Side-chain replacements in a minibinder against an IS200-like transposase domain

The target is a transposase IS200-like domain-containing protein from Planctomycetota, and the sequence used may be a single domain of it. The site is mostly helical and rich in arginine. All statements about binding are drawn from predicted structures, and neither structures nor outcomes are measured.

Target sequence: MNDEPLAYFITFTVYGTFLQGDARWWRSRNEGSRPPQPFLEQWHRDRLNHDVVLLDDEQRSVVEAEIQRLCEFRGWELWKANPRSNHVHVVVTATGYNGAKVRDQIKANCTRVIRERWPSFIDRPVWTAGGDWQCVNTEEELEQLIQYAGEAQDRKDRDVG

Starting binder, 77 residues: MSALVEAFMDYFGIDDIGFFYRHAELADDDDLVDFAREHDVTEDQAIDLFREATGSGRLSPRQRRVIRLFREWLRSR

This is the structural model for those sequences.
């Protein structure tokens, strides 16, 4: 059917972290990457049942490798998988699957491989519940999202400089 | 292999029965509850799934917690 999106842009965050932004695929600094309501943010932190544990470099590599494995298993075309310390971006074409199901399967398999290698994650969440998915409907959007999702290289340059 | 096990393996992208047992033990509680909701899994079916995944008649403390969460969802419907 011609109604299938070209891809999904998927985002999910490490448990206890938040990624704020608009519906576009880049974060709006002026609209608050964090809420403009620090009291609400502190209220959420006070209700966390577990510590926030960010991903290290090896964990990010394991997550990236599992996303690739799952996409190969499903016959999905993976354009970009960019796990960072506090969130993951994925750009993927998954014909015949809705975006929420794609997100959920990616998250579930990433949880498994993290827990296999780092047993301290057993009996605590790896990811924030839910996450985001958006349809990508044009080739221009797809190219822009692949660049946006690849900001990890830019981040190393920013950290140095 | 039961239809529910096959649905579980498909849902979680598992191609090897060995991964079924590990994934059932290592999956997040919320993902297991979401699977159960999406497939209209009954409490008895969830118990049977986890027993099959462990190869014993005993449920782990985590599996008992997941079933309790699913029970709470069923009562809130």
């Amino acid at each position: 059917m011609n109604d299938e999106p070209l891809a999904y842009f998927i985002t999910f965050t490490v448990y206890g972290t938040f990624l704020q932004g608009d519906a576009r695929w880049w974060r709006s600094r002026n609209e608050g990457s964090r809420p403009p309501q620090p009291f609400l943010e502190q209220w959420h932190r006070d209700r966390l049942n577990h510590d926030v544990v960010l991903l290290d470099d090896e964990q990010r590599s394991v997550v990236e490798a599992e996303i690739q494995r799952l996409c190969e298993f499903r016959g999905w075309e993976l354009w970009k998988a960019n796990p960072r310390s506090n969130h993951v971006h994925v750009v993927v074409t998954a014909t015949g699957y809705n975006g929420a199901k794609v997100r959920d399967q990616i998250k579930a398999n990433c949880t498994r491989v993290i827990r296999e290698r780092w047993p301290s994650f057993i009996d605590r969440p790896v990811w924030t519940a839910g996450g985001d998915w958006q349809c990508v409907n044009t080739e221009e959007e797809l190219e822009q999202l692949i660049q946006y999702a690849g900001e990890a290289q830019d981040r190393k340059d920013r950290d140095v400089g | 292999m039961s239809a529910l096990v096959e649905a579980f393996m498909d849902y979680f992208g598992i191609d090897d029965i060995g991964f079924f047992y590990r994934h059932a033990e290592l999956a997040d509680d919320d993902d297991l509850v979401d699977f159960a909701r999406e497939h209209d899994v009954t409490e008895d079916q969830a118990i049977d799934l986890f027993r099959e995944a462990t190869g014993s008649g005993r449920l782990s403390p985590r599996q008992r917690r997941v079933i309790r969460l699913f029970r709470e969802w069923l009562r809130s419907r």

Each trial alters the parent sequence, meaning the best design so far. Target residues are labelled as such, and all others belong to the binder.

In trial 1, D10→N, R62→G and R65→Q are expected to weaken the complex. D10 and R65 form salt bridges with target R74 and D123, which neutral amides cannot reproduce. The variant has no reliable pose, so any relief of repulsion between R62 and target R115 appears insufficient.

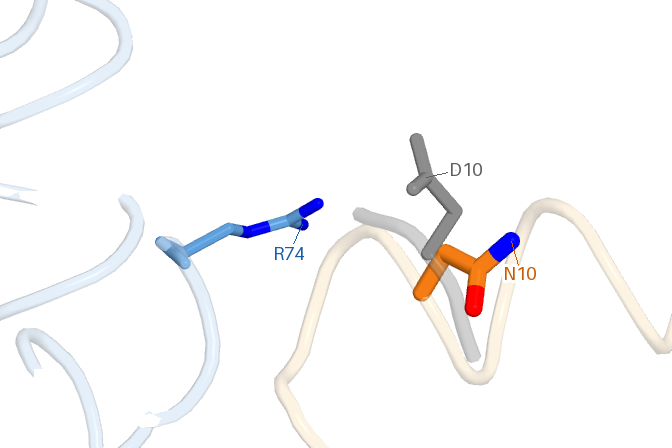
D10→N near target R74, overlaid on the parent pose, with the old side chain gray, the new one orange and the target blue. Each close-up shows one of several predicted models, with close polar atoms joined by dashes; only those that persist from model to model count as bonds in the text.

Trial 2 makes D10→Q and R65→N, which decrease binding according to the structural model. The same two charges are removed, and placement is again uncertain. Since R62 is retained, at least one of the salt bridges probably matters.

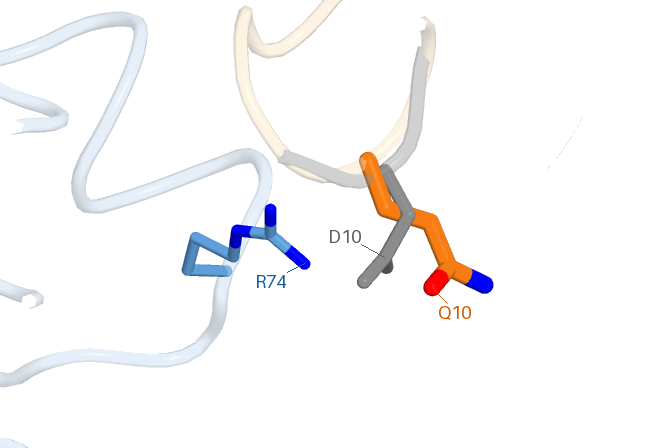
D10→Q near target R74, overlaid on the parent pose.

Trial 3 carries G13→K and D15→R, and predicted binding is diminished. In the parent sequence, the G13 backbone hydrogen-bonds to target R69 and D15 rests against target F73. Long cations may be repelled by the nearby arginines, although the model gives no dependable pose to check.

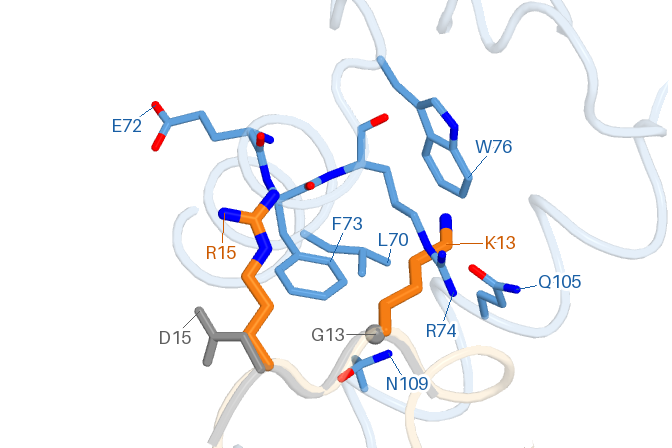
G13→K and D15→R on the parent pose, near target F73, R74 and N109.

For trial 4, with F12→M, L26→M and A27→H, computed affinity is lower. F12 normally lies against target A108, L26 nestles among target R112, R115, E116 and I122, and the A27 backbone hydrogen-bonds to target R115. Docking becomes uncertain, perhaps because flexible methionines fill these spaces less well.

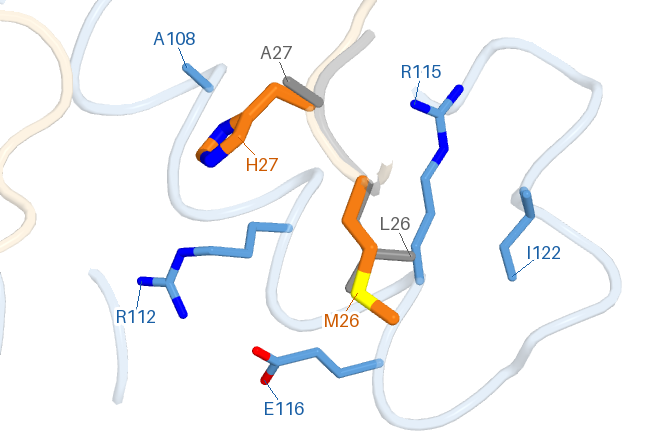
L26→M and A27→H with target R112, R115, E116 and I122.

In trial 5, G13→W, H23→W and D30→S are expected to loosen the complex. H23 contacts target N109 and hydrogen-bonds to target R112, whereas D30 has no steady partner. No convincing pose emerges, and the bulky indoles may crowd the interface or distort the glycine loop.

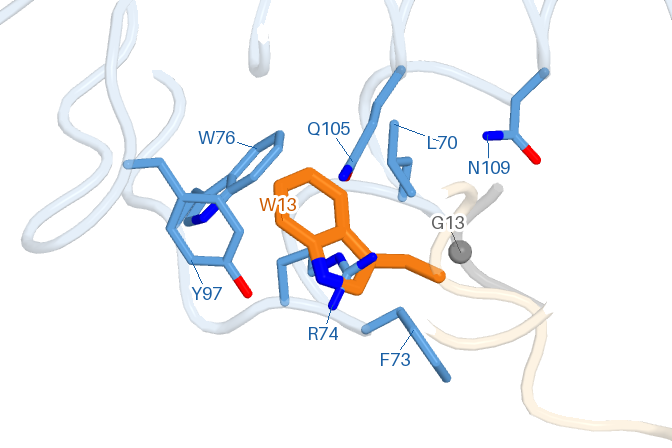
G13→W on the parent pose, near target L70, F73 and R74.

Trial 6 makes V5→A and D15→P, which increase modelled binding and are carried forward. Position 5 has no steady target contact, and P15 keeps the packing on target F73. Elsewhere, F19 gains contact with target R69 and R112, and H23 with target A108. D28 loses its salt bridge to target R115, D31 leaves target A108, and D34 no longer sits near the like-charged target D104. Proline may stiffen the loop and suit the aromatic ring, but its effect is not isolated.

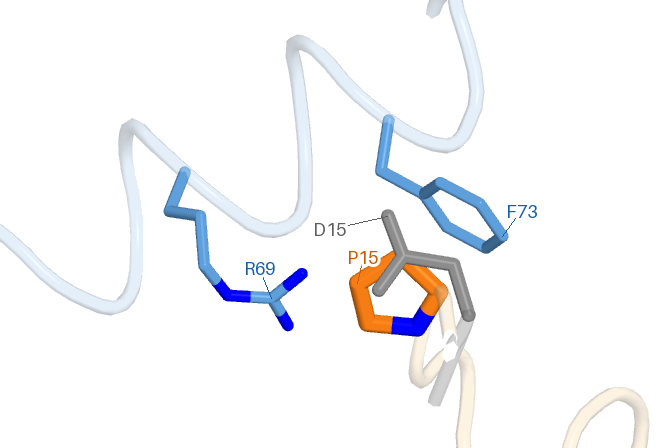
D15→P with target R69 and F73.

Trial 7 carries F19→L and D34→I, and predicted binding is reduced. The smaller leucine loses the packing on target R69 and R112, while I34 only grazes target D104. Backbone hydrogen bonds from Y11 to target Q105 and F12 to target N109 also disappear, as does H23 packing on target N109. The F19 ring may therefore help seat the wider interface.

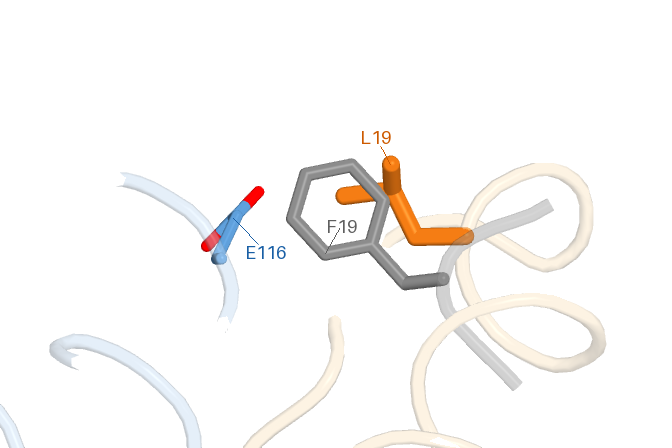
F19→L with target E116, the parent binder overlaid on the new pose.

For trial 8, with D28→P and R65→F, computed affinity is far lower. In this parent sequence, D28 only brushes target T111 and R115, and R65 target D123. Such light contacts hardly explain the loss of a reliable pose, though proline could strain the loop.

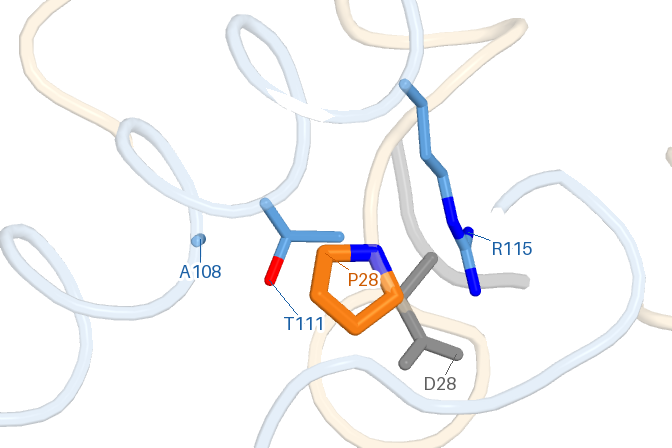
D28→P with target A108, T111 and R115.

In trial 9, F12→R, L26→Q and A27→Q are expected to weaken the complex greatly. Charged or polar groups replace the nonpolar side chains against target A108 and I122, next to the backbone hydrogen bonds with target R115. The binder cannot be placed with confidence, plausibly because hydrophobic packing is lost.

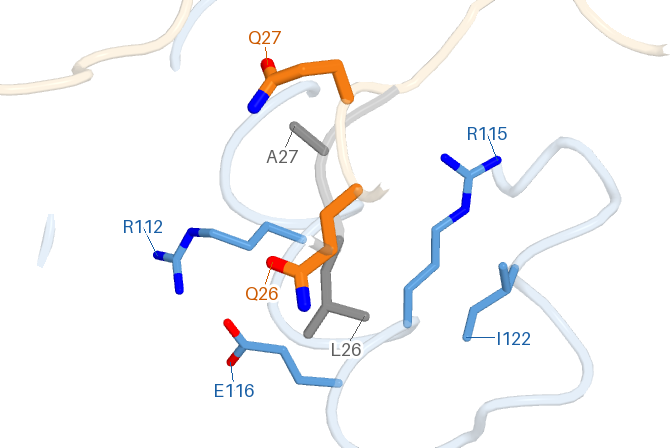
L26→Q and A27→Q with target R112, R115, E116 and I122.

Trial 10 makes Y21→R, H39→E and Q45→E, which increase binding in the model and join the parent sequence. These positions, in helices 2, 3 and 4, have no steady target contact before or after, so contacts do not explain the gain. Altered surface charge or helix stability might contribute.

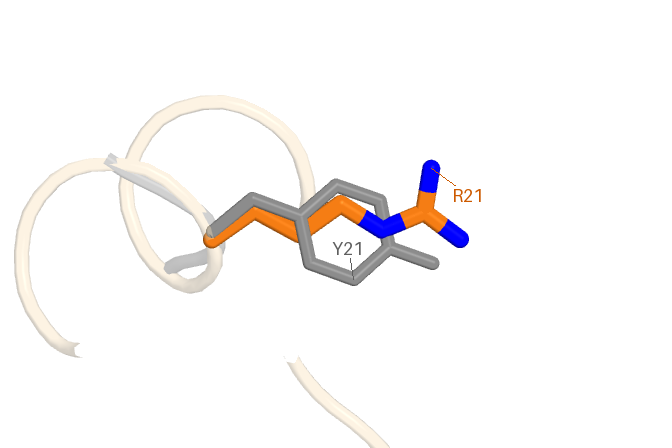
Y21→R, with no target residue close enough to draw.

Trial 11 carries D28→Y and R62→I, and predicted binding is sharply diminished. In the current parent sequence, D28 again forms a salt bridge with target R115, and R62 lies near that same arginine. The variant has no trustworthy pose, suggesting that the changes cost more than removing the repulsion returns.

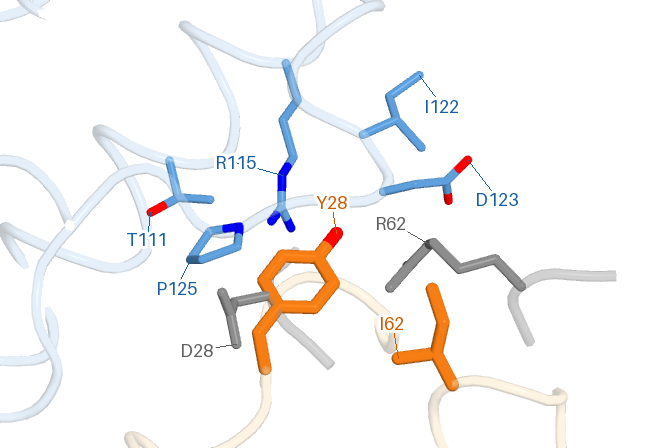
D28→Y and R62→I with target T111, R115 and D123.

For trial 12, with I14→L and I47→V, computed affinity is far higher, and both replacements are kept. Loop residue 14 lightly touches target F73, N109 and R112 before and after, and residue 47 in helix 4 has no steady contact. The contacts leave the gain unexplained, though a better-fitting loop or binder core is possible.

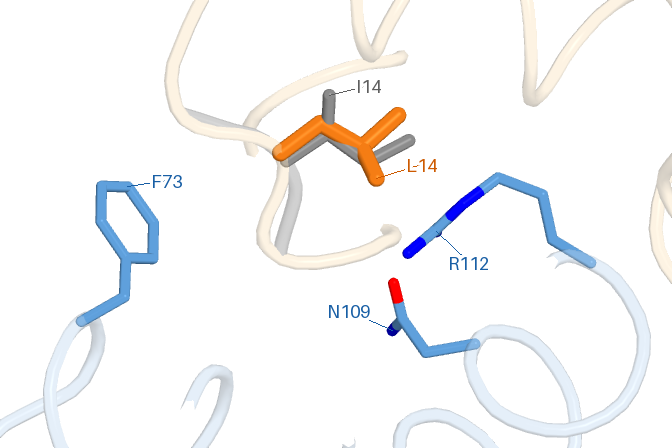
I14→L with target F73, N109 and R112.

In trial 13, Y11→R and F12→K are expected to weaken the complex severely. These helix 1 aromatics make backbone hydrogen bonds to target Q105 and N109, and F12 covers target A108. With no settled pose, a likely reading is that cations sacrifice packing while facing a positive surface.

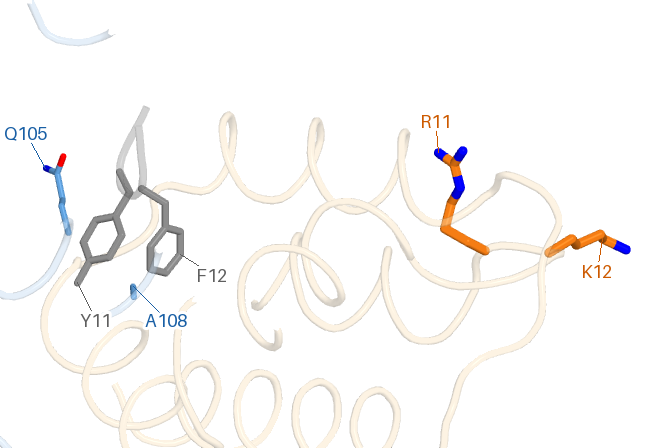
Y11→R and F12→K on the parent pose, near target Q105 and A108.

Trial 14 makes F12→W, R22→W and L26→S, which greatly decrease modelled binding. Tryptophan cannot replace the salt bridge from R22 to target E116, serine is probably too small for the space by target I122, and W12 may be too large beside target A108. The pose is uncertain, and these effects cannot be separated.

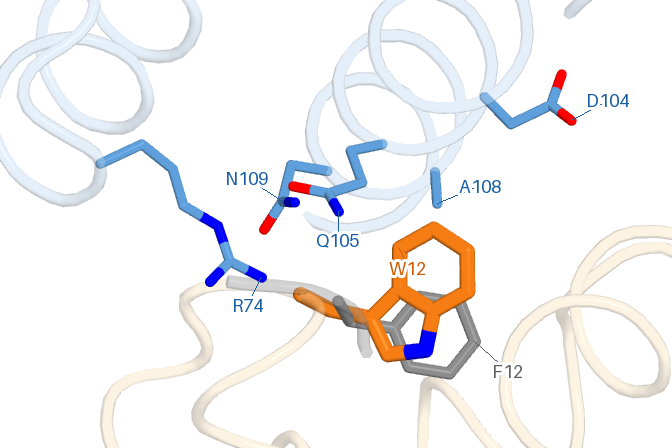
F12→W with target Q105, A108 and N109.

Trial 15 carries R22→H, D28→E and R65→E, and predicted binding is much diminished. The original residues pair with target E116, R115 and D123, respectively. Histidine is largely neutral, E28 has a longer reach, and E65 would face another acid, any of which could explain the unresolved placement.

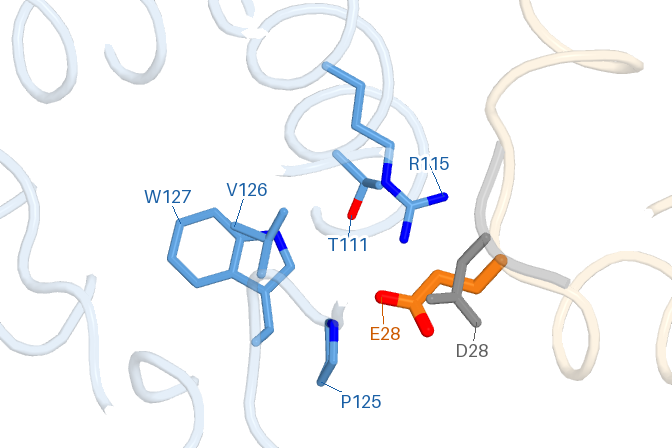
D28→E with target T111, R115 and P125.

For trial 16, with P15→E and R62→A, computed affinity is far lower. E15 keeps contact with target F73 and adds a salt bridge to target R69, while A62 removes a like charge near target R115. These seemingly favorable contacts do not explain the result, which may reflect lost loop rigidity or a structural role for R62.

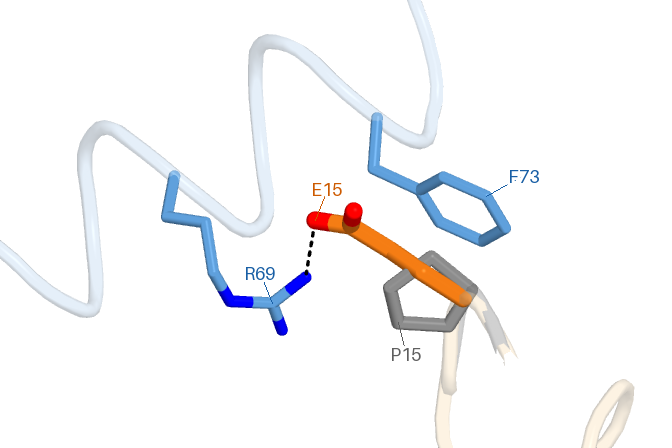
P15→E with target R69 and F73.

In trial 17, F12→H and L14→R are expected to weaken the complex substantially. A more polar ring replaces the phenyl on target A108, and a cation replaces the leucine skimming target R112. Either could account for the absence of a well-defined pose.

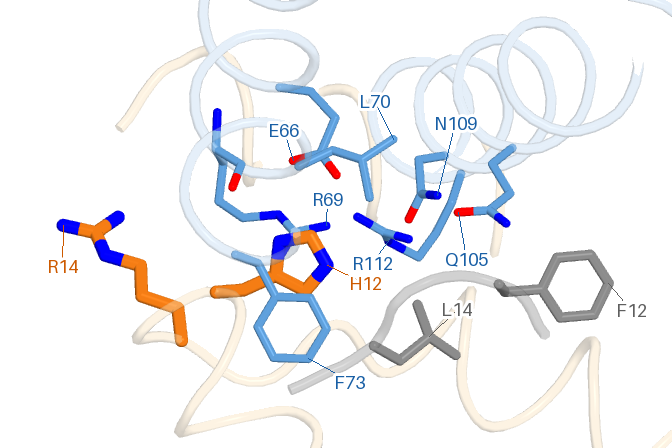
F12→H and L14→R on the parent pose, near target R69, F73, N109 and R112.

Trial 18 makes Y11→L and F12→G, which strongly decrease binding according to the model. Glycine offers no side chain to target A108 and may loosen the helix end that hydrogen-bonds to target Q105 and N109. The binder's position is again poorly determined.

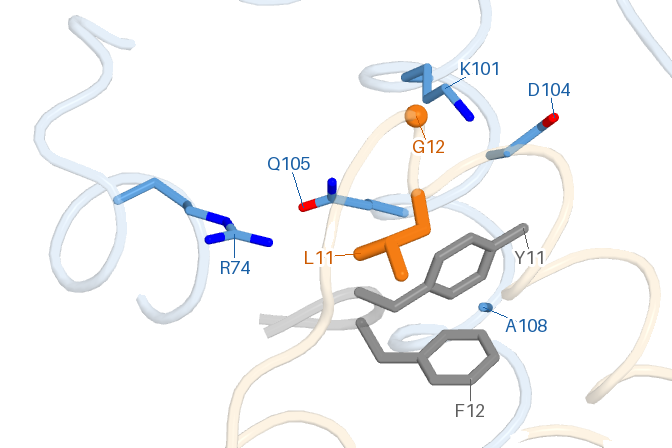
Y11→L and F12→G on the parent pose, near target K101, Q105 and A108.

The best design is that of trial 12, which has a confidently modelled interface and is predicted to bind far better than the start. It carries V5→A, I14→L, D15→P, Y21→R, H39→E, Q45→E and I47→V.

Final sequence: MSALAEAFMDYFGLPDIGFFRRHAELADDDDLVDFAREEDVTEDEAVDLFREATGSGRLSPRQRRVIRLFREWLRSR

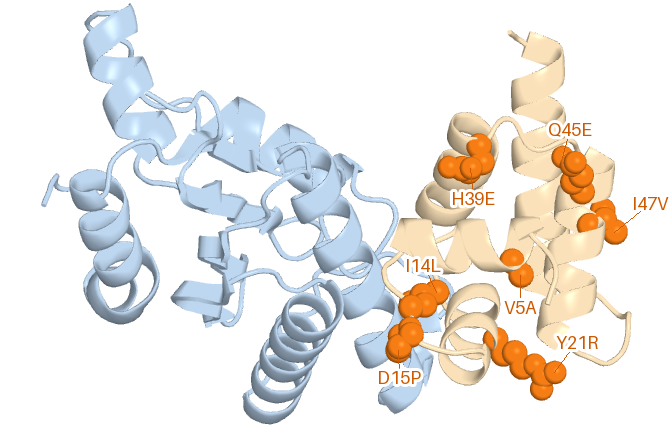
The final complex, with the target pale blue, the binder pale orange and side chains that differ from the start as orange spheres.

Against this target, the predictions favor nonpolar packing bordered by complementary charges. The packing comes from F12 on target A108, P15 on target F73, F19 on target R69 and R112, and L26 beside target I122, with H23 hydrogen-bonding to target R112. Acids at 10, 28 and 38 pair with target R74, R115 and K101, and arginines at 22 and 65 with target E116 and D123. The backbones of residues 10 to 13, 26 and 27 add hydrogen bonds.

The predictions also favor glycine at 13 and leucine at 14 together with valine at 47, so conservative changes outside the main contacts merit testing. They disfavor variants that put cations at positions 11 to 15, replace F12, F19 or L26, or remove salt-bridging charges. Because every trial combines replacements, each single-position preference remains an inference.